# Minibinder variants against a response regulatory domain

The target is a response regulatory domain-containing protein from Alphaproteobacteria, and the sequence used may cover only one domain of it. The binding site combines a helical face with a neighbouring loop and the start of another helix.

Target sequence: MSERSGMPEVRTDMNAIRKSVILIVDDDALVRVHSNLALEDAGYEVVEATNAADALVKLKERPDIAALFTDVRMPGALNGIDLAHAVHAQRPDIAILVTSGADNGASSALPAAAQFLQKPYTKTQLSQMLQHGQTVRA

Starting binder, 66 residues: SPLADFEKQAEKDFKRLVKGYKKEIFKADPGISEKDLAAKLDDAKKYFGQQFALNKKEFLEKLANQ

Computed backbone of the complex, before any changes:
């Protein structure tokens, strides 16, 4: 298991810069399309899910997902707070950002280090919070 | 001008968002009527317009602080 000895890091890597992969979770197609465009334009690769169960499947399929951006309210057995806790327990390396139209205690119910973004928000607010989450976990 | 550049980019973004949303509509309902499609696109224009207005306000505030 000598992985690091076989893969020396080289910082001459502008052509080799890996996009951070963000999983966005929202049942509203308008929001998913808007978030996808905003994040792709910011240089992220985006994986989409429409509910918590779909999101958990995507996380297994794509172990390279680095951040979760989920709405609180979604149809199904698990809401976005439930998803945040499940992800935090299984993959504490993943930065978690949760969004809602109203706080109503949602921010205090999140796992440690998860961030809350109340709607409406700007593209700048979203990108800054994702960069902060990645910096803290790096 | 900075405002003109912002508006030009906003128009490009709007076209891309509408195109992306149309794909989602047709994926969910391939047989959608012209009337129902127009209603969904009207809702999308309102939503994207609200996001544009918010981003524009932030842009103008940053510009004023230069």
């Amino acid at each position: 298991m000598s992985e690091r000895s076989g893969m020396p890091e080289v910082r001459t890597d502008m052509n080799a810069i890996r996009k951070s992969v963000i999983l966005i979770v929202d049942d509203d197609a308008l929001v998913r399309v808007h978030s996808n465009l905003a994040l792709e334009d910011a240089g992220y690769e985006v994986v989409e899910a429409t509910n918590a169960a779909d999101a958990l499947v995507k996380l297994k399929e794509r172990p390279d997902i680095a951040a979760l951006f989920t709405d609180v309210r979604m149809p199904g057995a698990l809401n976005g707070i439930d998803l945040a806790h499940a992800v935090h327990a299984q993959r504490p390396d993943i930065a978690i950002l949760v969004t809602s139209g109203a706080d109503n205690g949602a921010s205090s119910a999140l796992p440690a280090a998860a961030q809350f973004l109340q709607k409406p928000y700007t593209k700048t607010q979203l990108s800054q919070m994702l960069q902060h989450g990645q910096t803290v976990r790096a | 001008s900075p405002l003109a550049d912002f508006e030009k980019q906003a128009e490009k973004d709007f076209k891309r968002l509408v195109k992306g949303y149309k794909k989602e509509i047709f994926k969910a309902d391939p047989g959608i009527s012209e009337k129902d499609l127009a209603a969904k696109l009207d809702d999308a224009k309102k939503y994207f317009g609200q996001q544009f207005a918010l981003n524009k306000k932030e842009f103008l505030e940053k510009l004023a602080n230069q």

On the target, the helical face runs from A29 to D41, and the second patch from K119 to Q125. The starting binder met the helical face with helix 1 and the earlier part of helix 2, while the later part of helix 2 lay against the second patch. Each variant was built on the working design, the best one up to that point, and compared with it. Mutations always refer to the binder. All structures, and every judgement of whether binding rose, fell or held, came from computation rather than measurement.

## 1. E58->H

E58->H was predicted to diminish binding. The glutamate, late in helix 2, had rested against target T122 and T124 and hydrogen-bonded to them, whereas histidine found no stable partner. Binder L54 also lost touch with target Y121. A carboxylate readily accepts hydrogen bonds from threonines, which probably explains the preference. The mutation was dropped.

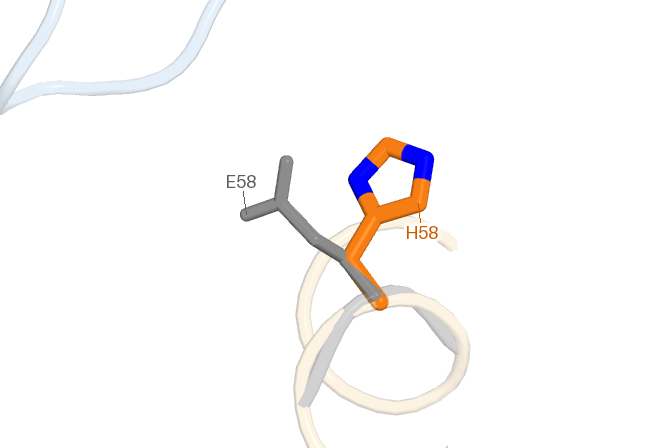
E58->H, with the old binder overlaid on the new pose, the old side chain gray and the new one orange; target residues are blue in close-ups, but none is near enough to appear here. The close-ups each come from a single predicted structure, whose polar contacts are dashed; the text goes by what most predictions agree on, which may be fewer bonds.

## 2. Y21->V

Y21->V gave a predicted gain and became the working design. On helix 1, tyrosine had covered target A29 and L30, while valine sat against L30 and V33. Nearby, binder L17 shifted from target L37 to L30, binder Y47 gained a hydrogen bond to target H34, and binder F48 left target L30. The smaller side chain may have let its neighbours settle differently around this nonpolar patch.

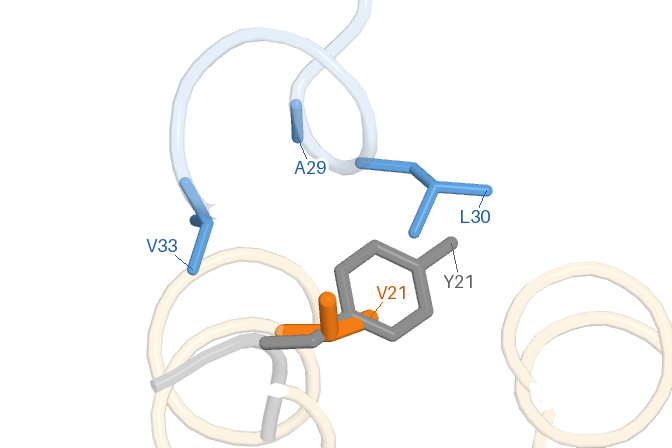
Y21->V beside target A29, L30 and V33.

## 3. E24->Q + A44->S + E58->D

E24->Q + A44->S + E58->D produced a large predicted loss and was discarded. Q24 replaced the salt bridge to target R32 with a hydrogen bond and left A29. The more polar S44 only grazed target L30, where alanine had packed. The shorter D58 still hydrogen-bonded to target T124, but no longer to T122. Any of these could have contributed.

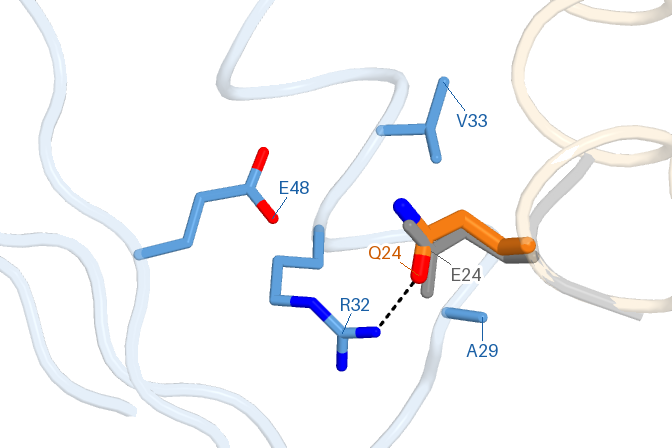
E24->Q with target A29, R32, V33 and E48.

## 4. L17->I + Y47->E

L17->I + Y47->E made a far poorer predicted binder and was not kept. L17 had contacted target L30, V33 and H34 from helix 1, and Y47 had covered target L30, V31 and H34 from helix 2. The variant could not be placed reliably, so its contacts are unknown. A charge on a largely nonpolar surface is a plausible cause, but isoleucine's different branching may also have mattered.

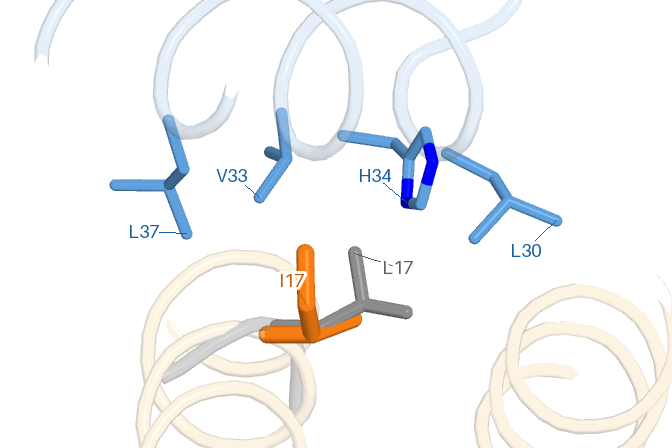
L17->I with target L30, V33, H34 and L37.

## 5. D43->V + N55->E

D43->V + N55->E was predicted to boost binding, and both helix 2 mutations were carried forward. E55 preserved asparagine's hydrogen bond to the backbone of target K123 and added packing against T122 and K123. Position 43 lost a negative charge but remained at the fringe of target L30. Although the new contacts arose at 55, neither mutation was tested alone.

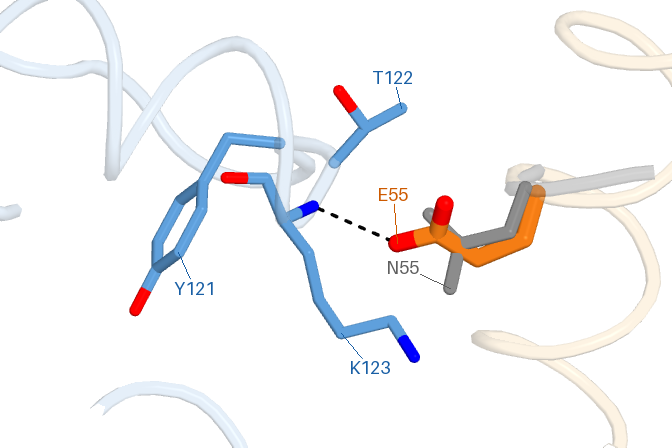
N55->E next to target Y121, T122 and K123.

## 6. V43->W + A44->S + E58->D

With V43->W + A44->S + E58->D, predicted binding was sharply reduced, and the working design stood. Despite its bulk, W43 reached target L30 no better than valine, while S44 this time stayed against it. D58 lost the hydrogen bonds to target T122 and T124. Aspartate may be too short here, but it came with S44, as in variant 3, so their effects cannot be separated.

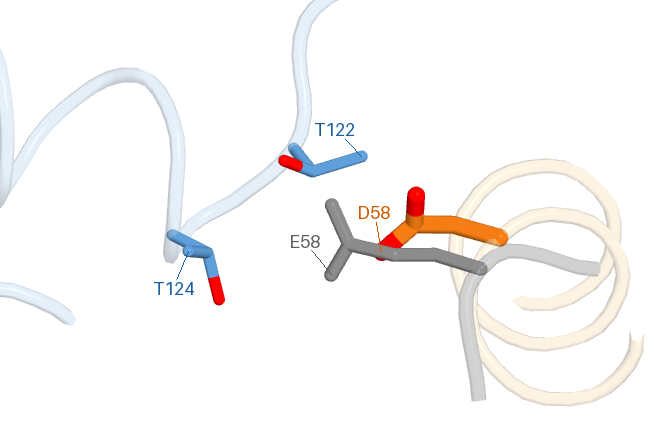
E58->D with target T122 and T124.

## 7. D13->Y + E24->I + E55->W

D13->Y + E24->I + E55->W underperformed badly in silico and was set aside. D13 and E24 had formed salt bridges with target K123 and R32, respectively, and E55 had hydrogen-bonded to the target's K123 backbone. No dependable model of the complex emerged. Replacing these acids with hydrophobic side chains presumably removed polar pairings that helped position the binder.

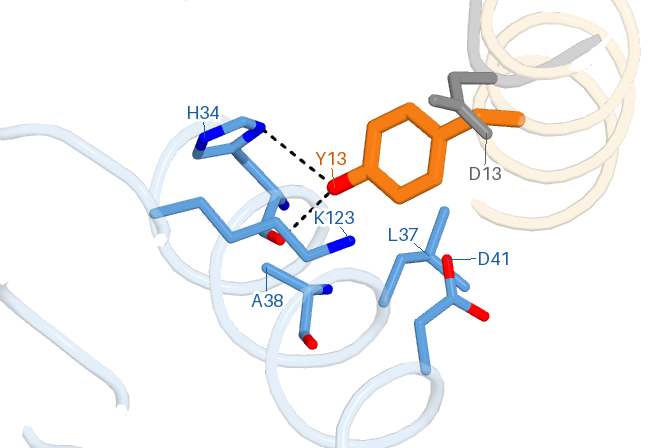
D13->Y among target H34, L37, A38, D41 and K123.

## 8. Q51->F

Q51->F left predicted binding essentially unchanged and was not adopted. Glutamine, in helix 2, had touched target H34 and hydrogen-bonded to the Y121 backbone. Phenylalanine gave up that bond but spread across target H34, K119, P120 and Y121. Elsewhere, binder Y47 reached target K119, and binder E24 lost its salt bridge to target R32. These gains and losses may have cancelled.

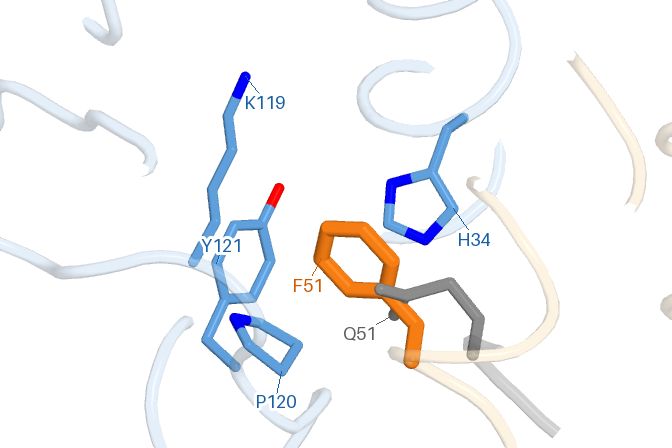
Q51->F with target H34, K119, P120 and Y121.

## 9. V21->Y + Q51->F + E55->N

V21->Y + Q51->F + E55->N outperformed the working design in silico and replaced it. Y21 returned to target A29 and L30, and N55 kept the contact with target T122 and the K123 backbone bond. F51 again linked target H34 to the K119–Y121 loop, and binder Q50 now met target P120.

Unlike in variant 8, binder E24 retained its salt bridge. Since the gain came with two earlier mutations reversed, the value of these residues seems to depend on their combination.

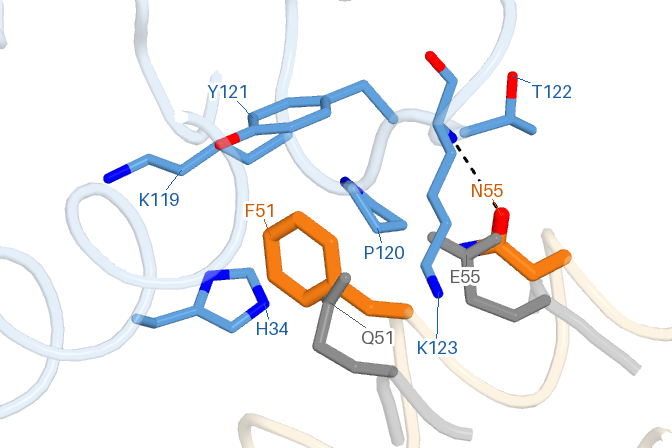
Q51->F + E55->N with target H34 and the stretch from K119 to K123.

## 10. R16->I

R16->I was about neutral for predicted binding, so arginine stayed. On helix 1, it had lain along target L37 and formed a salt bridge with D41. Isoleucine merely brushed L37 and could not pair with the acid. That salt bridge apparently contributed little, as is common where water competes for the charges.

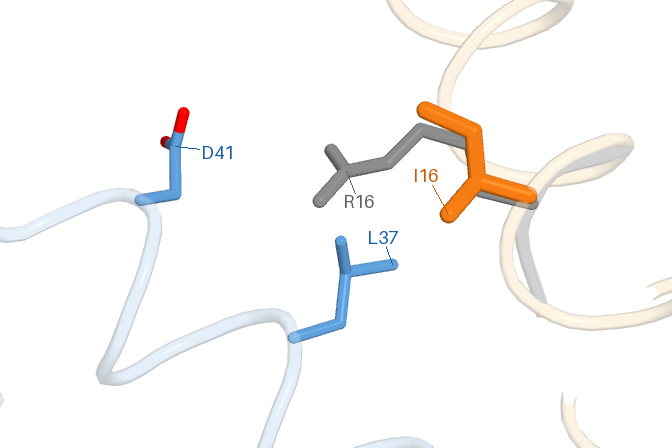
R16->I near target L37 and D41.

## 11. Y47->I + E58->S + K62->T

Y47->I + E58->S + K62->T was predicted to diminish binding greatly and was rejected. I47 held on to target L30 but lost V31 and H34. S58 scarcely reached target T122 and T124, and T62 lacked the hydrogen bond that lysine had made to T124. Binder F51 and N55 also shed contacts. The size of the loss may reflect loosening along much of helix 2.

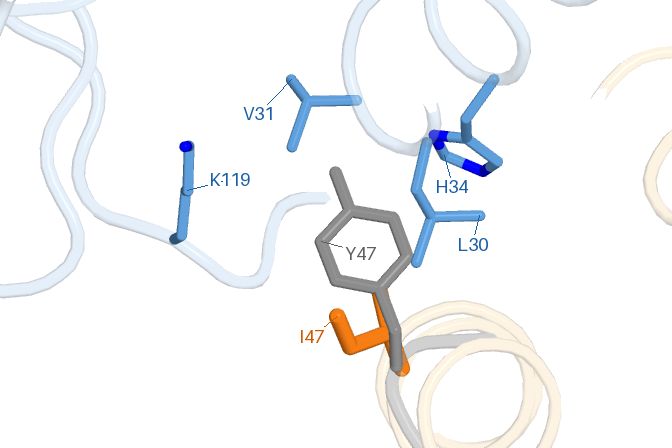
Y47->I with target L30, V31, H34 and K119.

## 12. R16->K + L17->F

R16->K + L17->F performed about as well as the working design in silico and was not retained. K16 stayed on target L37 without the salt bridge to D41. F17 kept leucine's contacts with target L30, V33 and H34 and extended to L37, while binder A44 came away from target L30. There appears to be room for an aromatic ring at 17.

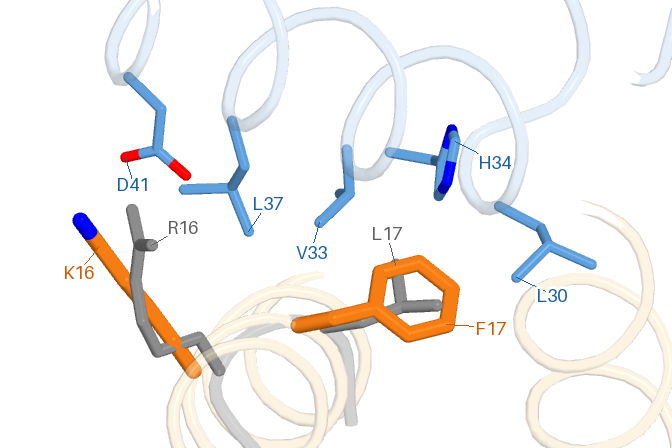
R16->K + L17->F with target L30, V33, H34, L37 and D41.

## 13. G20->F + E24->G + V43->F

G20->F + E24->G + V43->F gave a predicted loss and was dropped. F20 and F43 added packing on target L37 and L30, respectively, but G24 gave up the contact with target A29 and the salt bridge to R32. Losing that side chain, together with glycine's low helix propensity, may have outweighed the new packing, though no mutation was isolated.

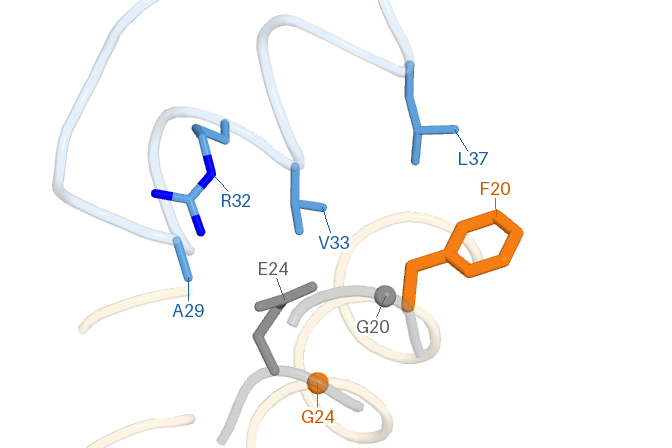
G20->F + E24->G with target A29, R32, V33 and L37.

## 14. G20->F + A39->K + N55->E

After G20->F + A39->K + N55->E, predicted binding was roughly unchanged, and the working design stayed. F20 again reached target L37, and position 39 remained off the interface. E55 made the same contacts as asparagine with target T122 and K123, while binder K62 lost its bond to target T124. The result makes F20 a less likely cause of the loss in variant 13.

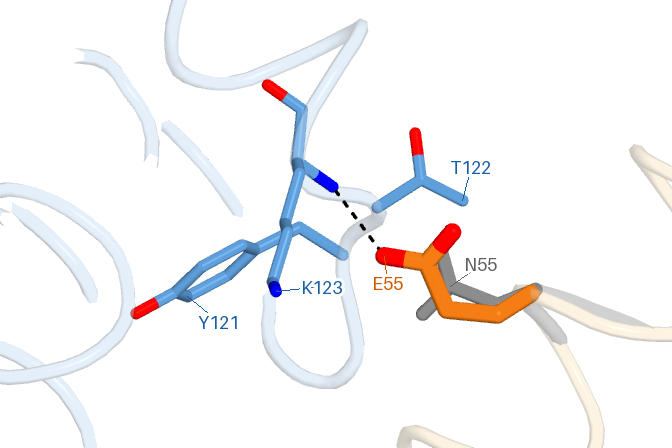
N55->E alongside target Y121, T122 and K123.

## 15. Y47->M

Y47->M made a comparable predicted binder, and tyrosine was kept. Methionine lay against target L30 and H34, without tyrosine's contact with V31 or its hydrogen bond to H34. This single mutation suggests that nonpolar cover of target L30 and H34 matters more than the hydroxyl or the ring.

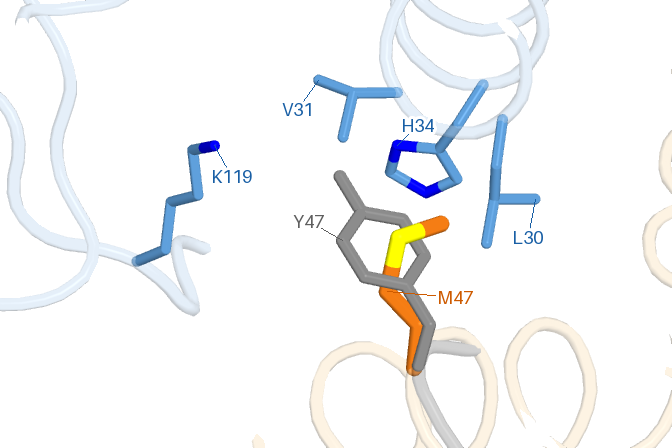
Y47->M with target L30, V31, H34 and K119.

## 16. Y47->L + N55->D

Y47->L + N55->D brought no clear predicted gain or loss and was not carried forward. Leucine covered target L30 and H34, as methionine had, whereas isoleucine in variant 11 had missed H34. D55 preserved the contact with target T122 and the bond to the K123 backbone. Binder K62 again let go of target T124 without evident cost.

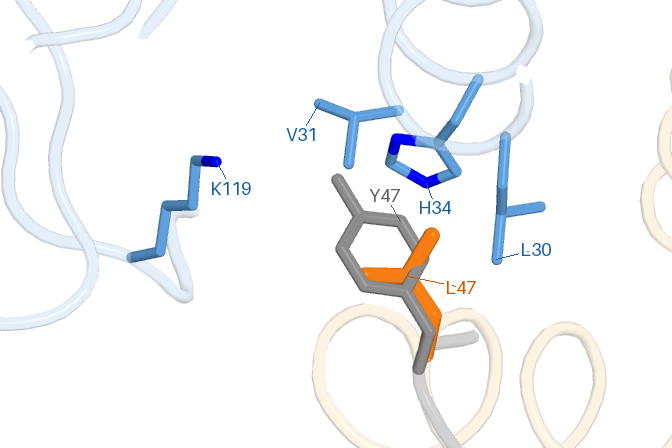
Y47->L beside target L30, V31, H34 and K119.

## 17. R16->L + Y21->I

R16->L + Y21->I underperformed in silico and was discarded. L16 remained on target L37 but lost the salt bridge to D41, and I21 touched target A29 and L30 just as tyrosine had. Variants 10 and 12 tolerated losing that bridge, which points tentatively to position 21, but the contacts do not explain the loss.

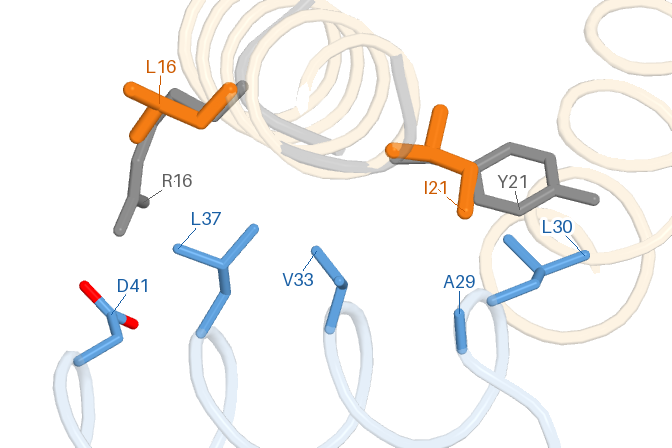
R16->L + Y21->I with target A29, L30, V33, L37 and D41.

## 18. G31->N + L54->A + N55->E

G31->N + L54->A + N55->E left predicted binding about level and was not adopted. Binder position 31, in a loop, had no lasting target contact with either residue. A54 kept target P120 but lost leucine's reach to Y121 and T122, and E55 matched asparagine's contacts. Binder E24 lost its salt bridge, while binder Y47 gained a hydrogen bond to target K119. Bulk at 54 seemed dispensable in this combination.

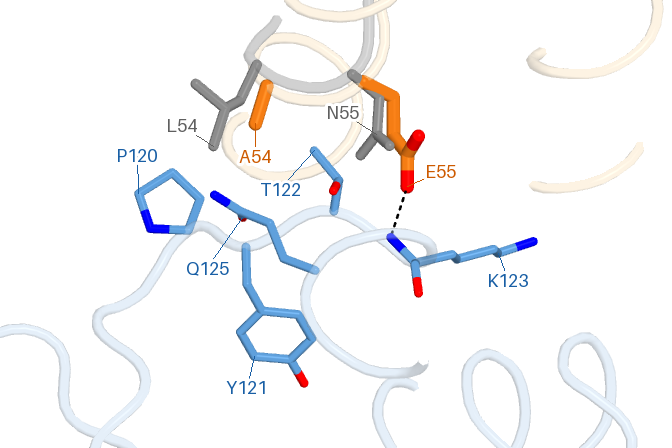
L54->A + N55->E with target P120, Y121, T122, K123 and Q125.

## The best design

Variant 9 was the best overall. It was a far better predicted binder than the start, with a confidently modelled interface, and its net changes were D43->V + Q51->F.

Final sequence: SPLADFEKQAEKDFKRLVKGYKKEIFKADPGISEKDLAAKLDVAKKYFGQFFALNKKEFLEKLANQ

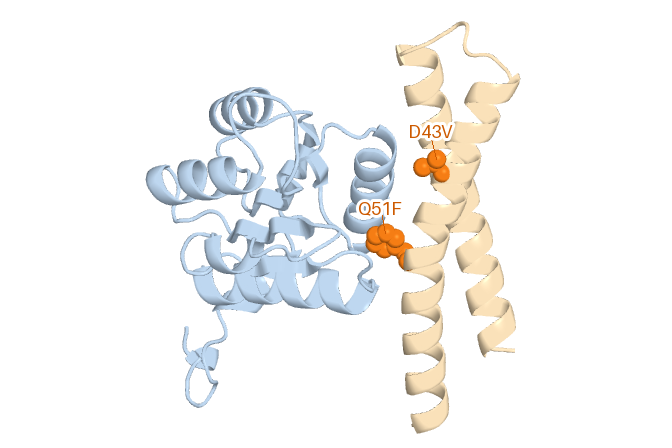
The final complex, with the target pale blue, the binder pale orange and the side chains that differ from the start as orange spheres.

## What this target wants from a binder

The predictions favor nonpolar cover over target L30, V33 and H34, supplied mainly by binder positions 17, 21 and 47. Leucine or phenylalanine fitted at 17, and tyrosine, methionine or leucine at 47. Tyrosine and valine each suited 21 in a different background. Phenylalanine at 51 joined this patch to the loop around target P120, although it was neutral when introduced alone. Valine at 43 belonged to the best design, but its contacts reveal no clear role.

Around that core, the models favor hydrogen-bond acceptors. The clearest case is glutamate at binder 58, facing target T122 and T124: every variant that replaced it fared worse. Asparagine, aspartate or glutamate at 55 could each engage the target's K123 backbone. Glutamate at 24, opposite target R32, also appears worth keeping, though it was only changed alongside other residues and its salt bridge was sometimes lost without penalty. Binder positions 16 and 54 looked more forgiving.

The predictions argue against shortening the side chain at 58, placing a charge at 47 or withdrawing it from target H34, and exchanging several acidic interface residues for hydrophobic ones. Each of these cautions rests on variants with multiple mutations.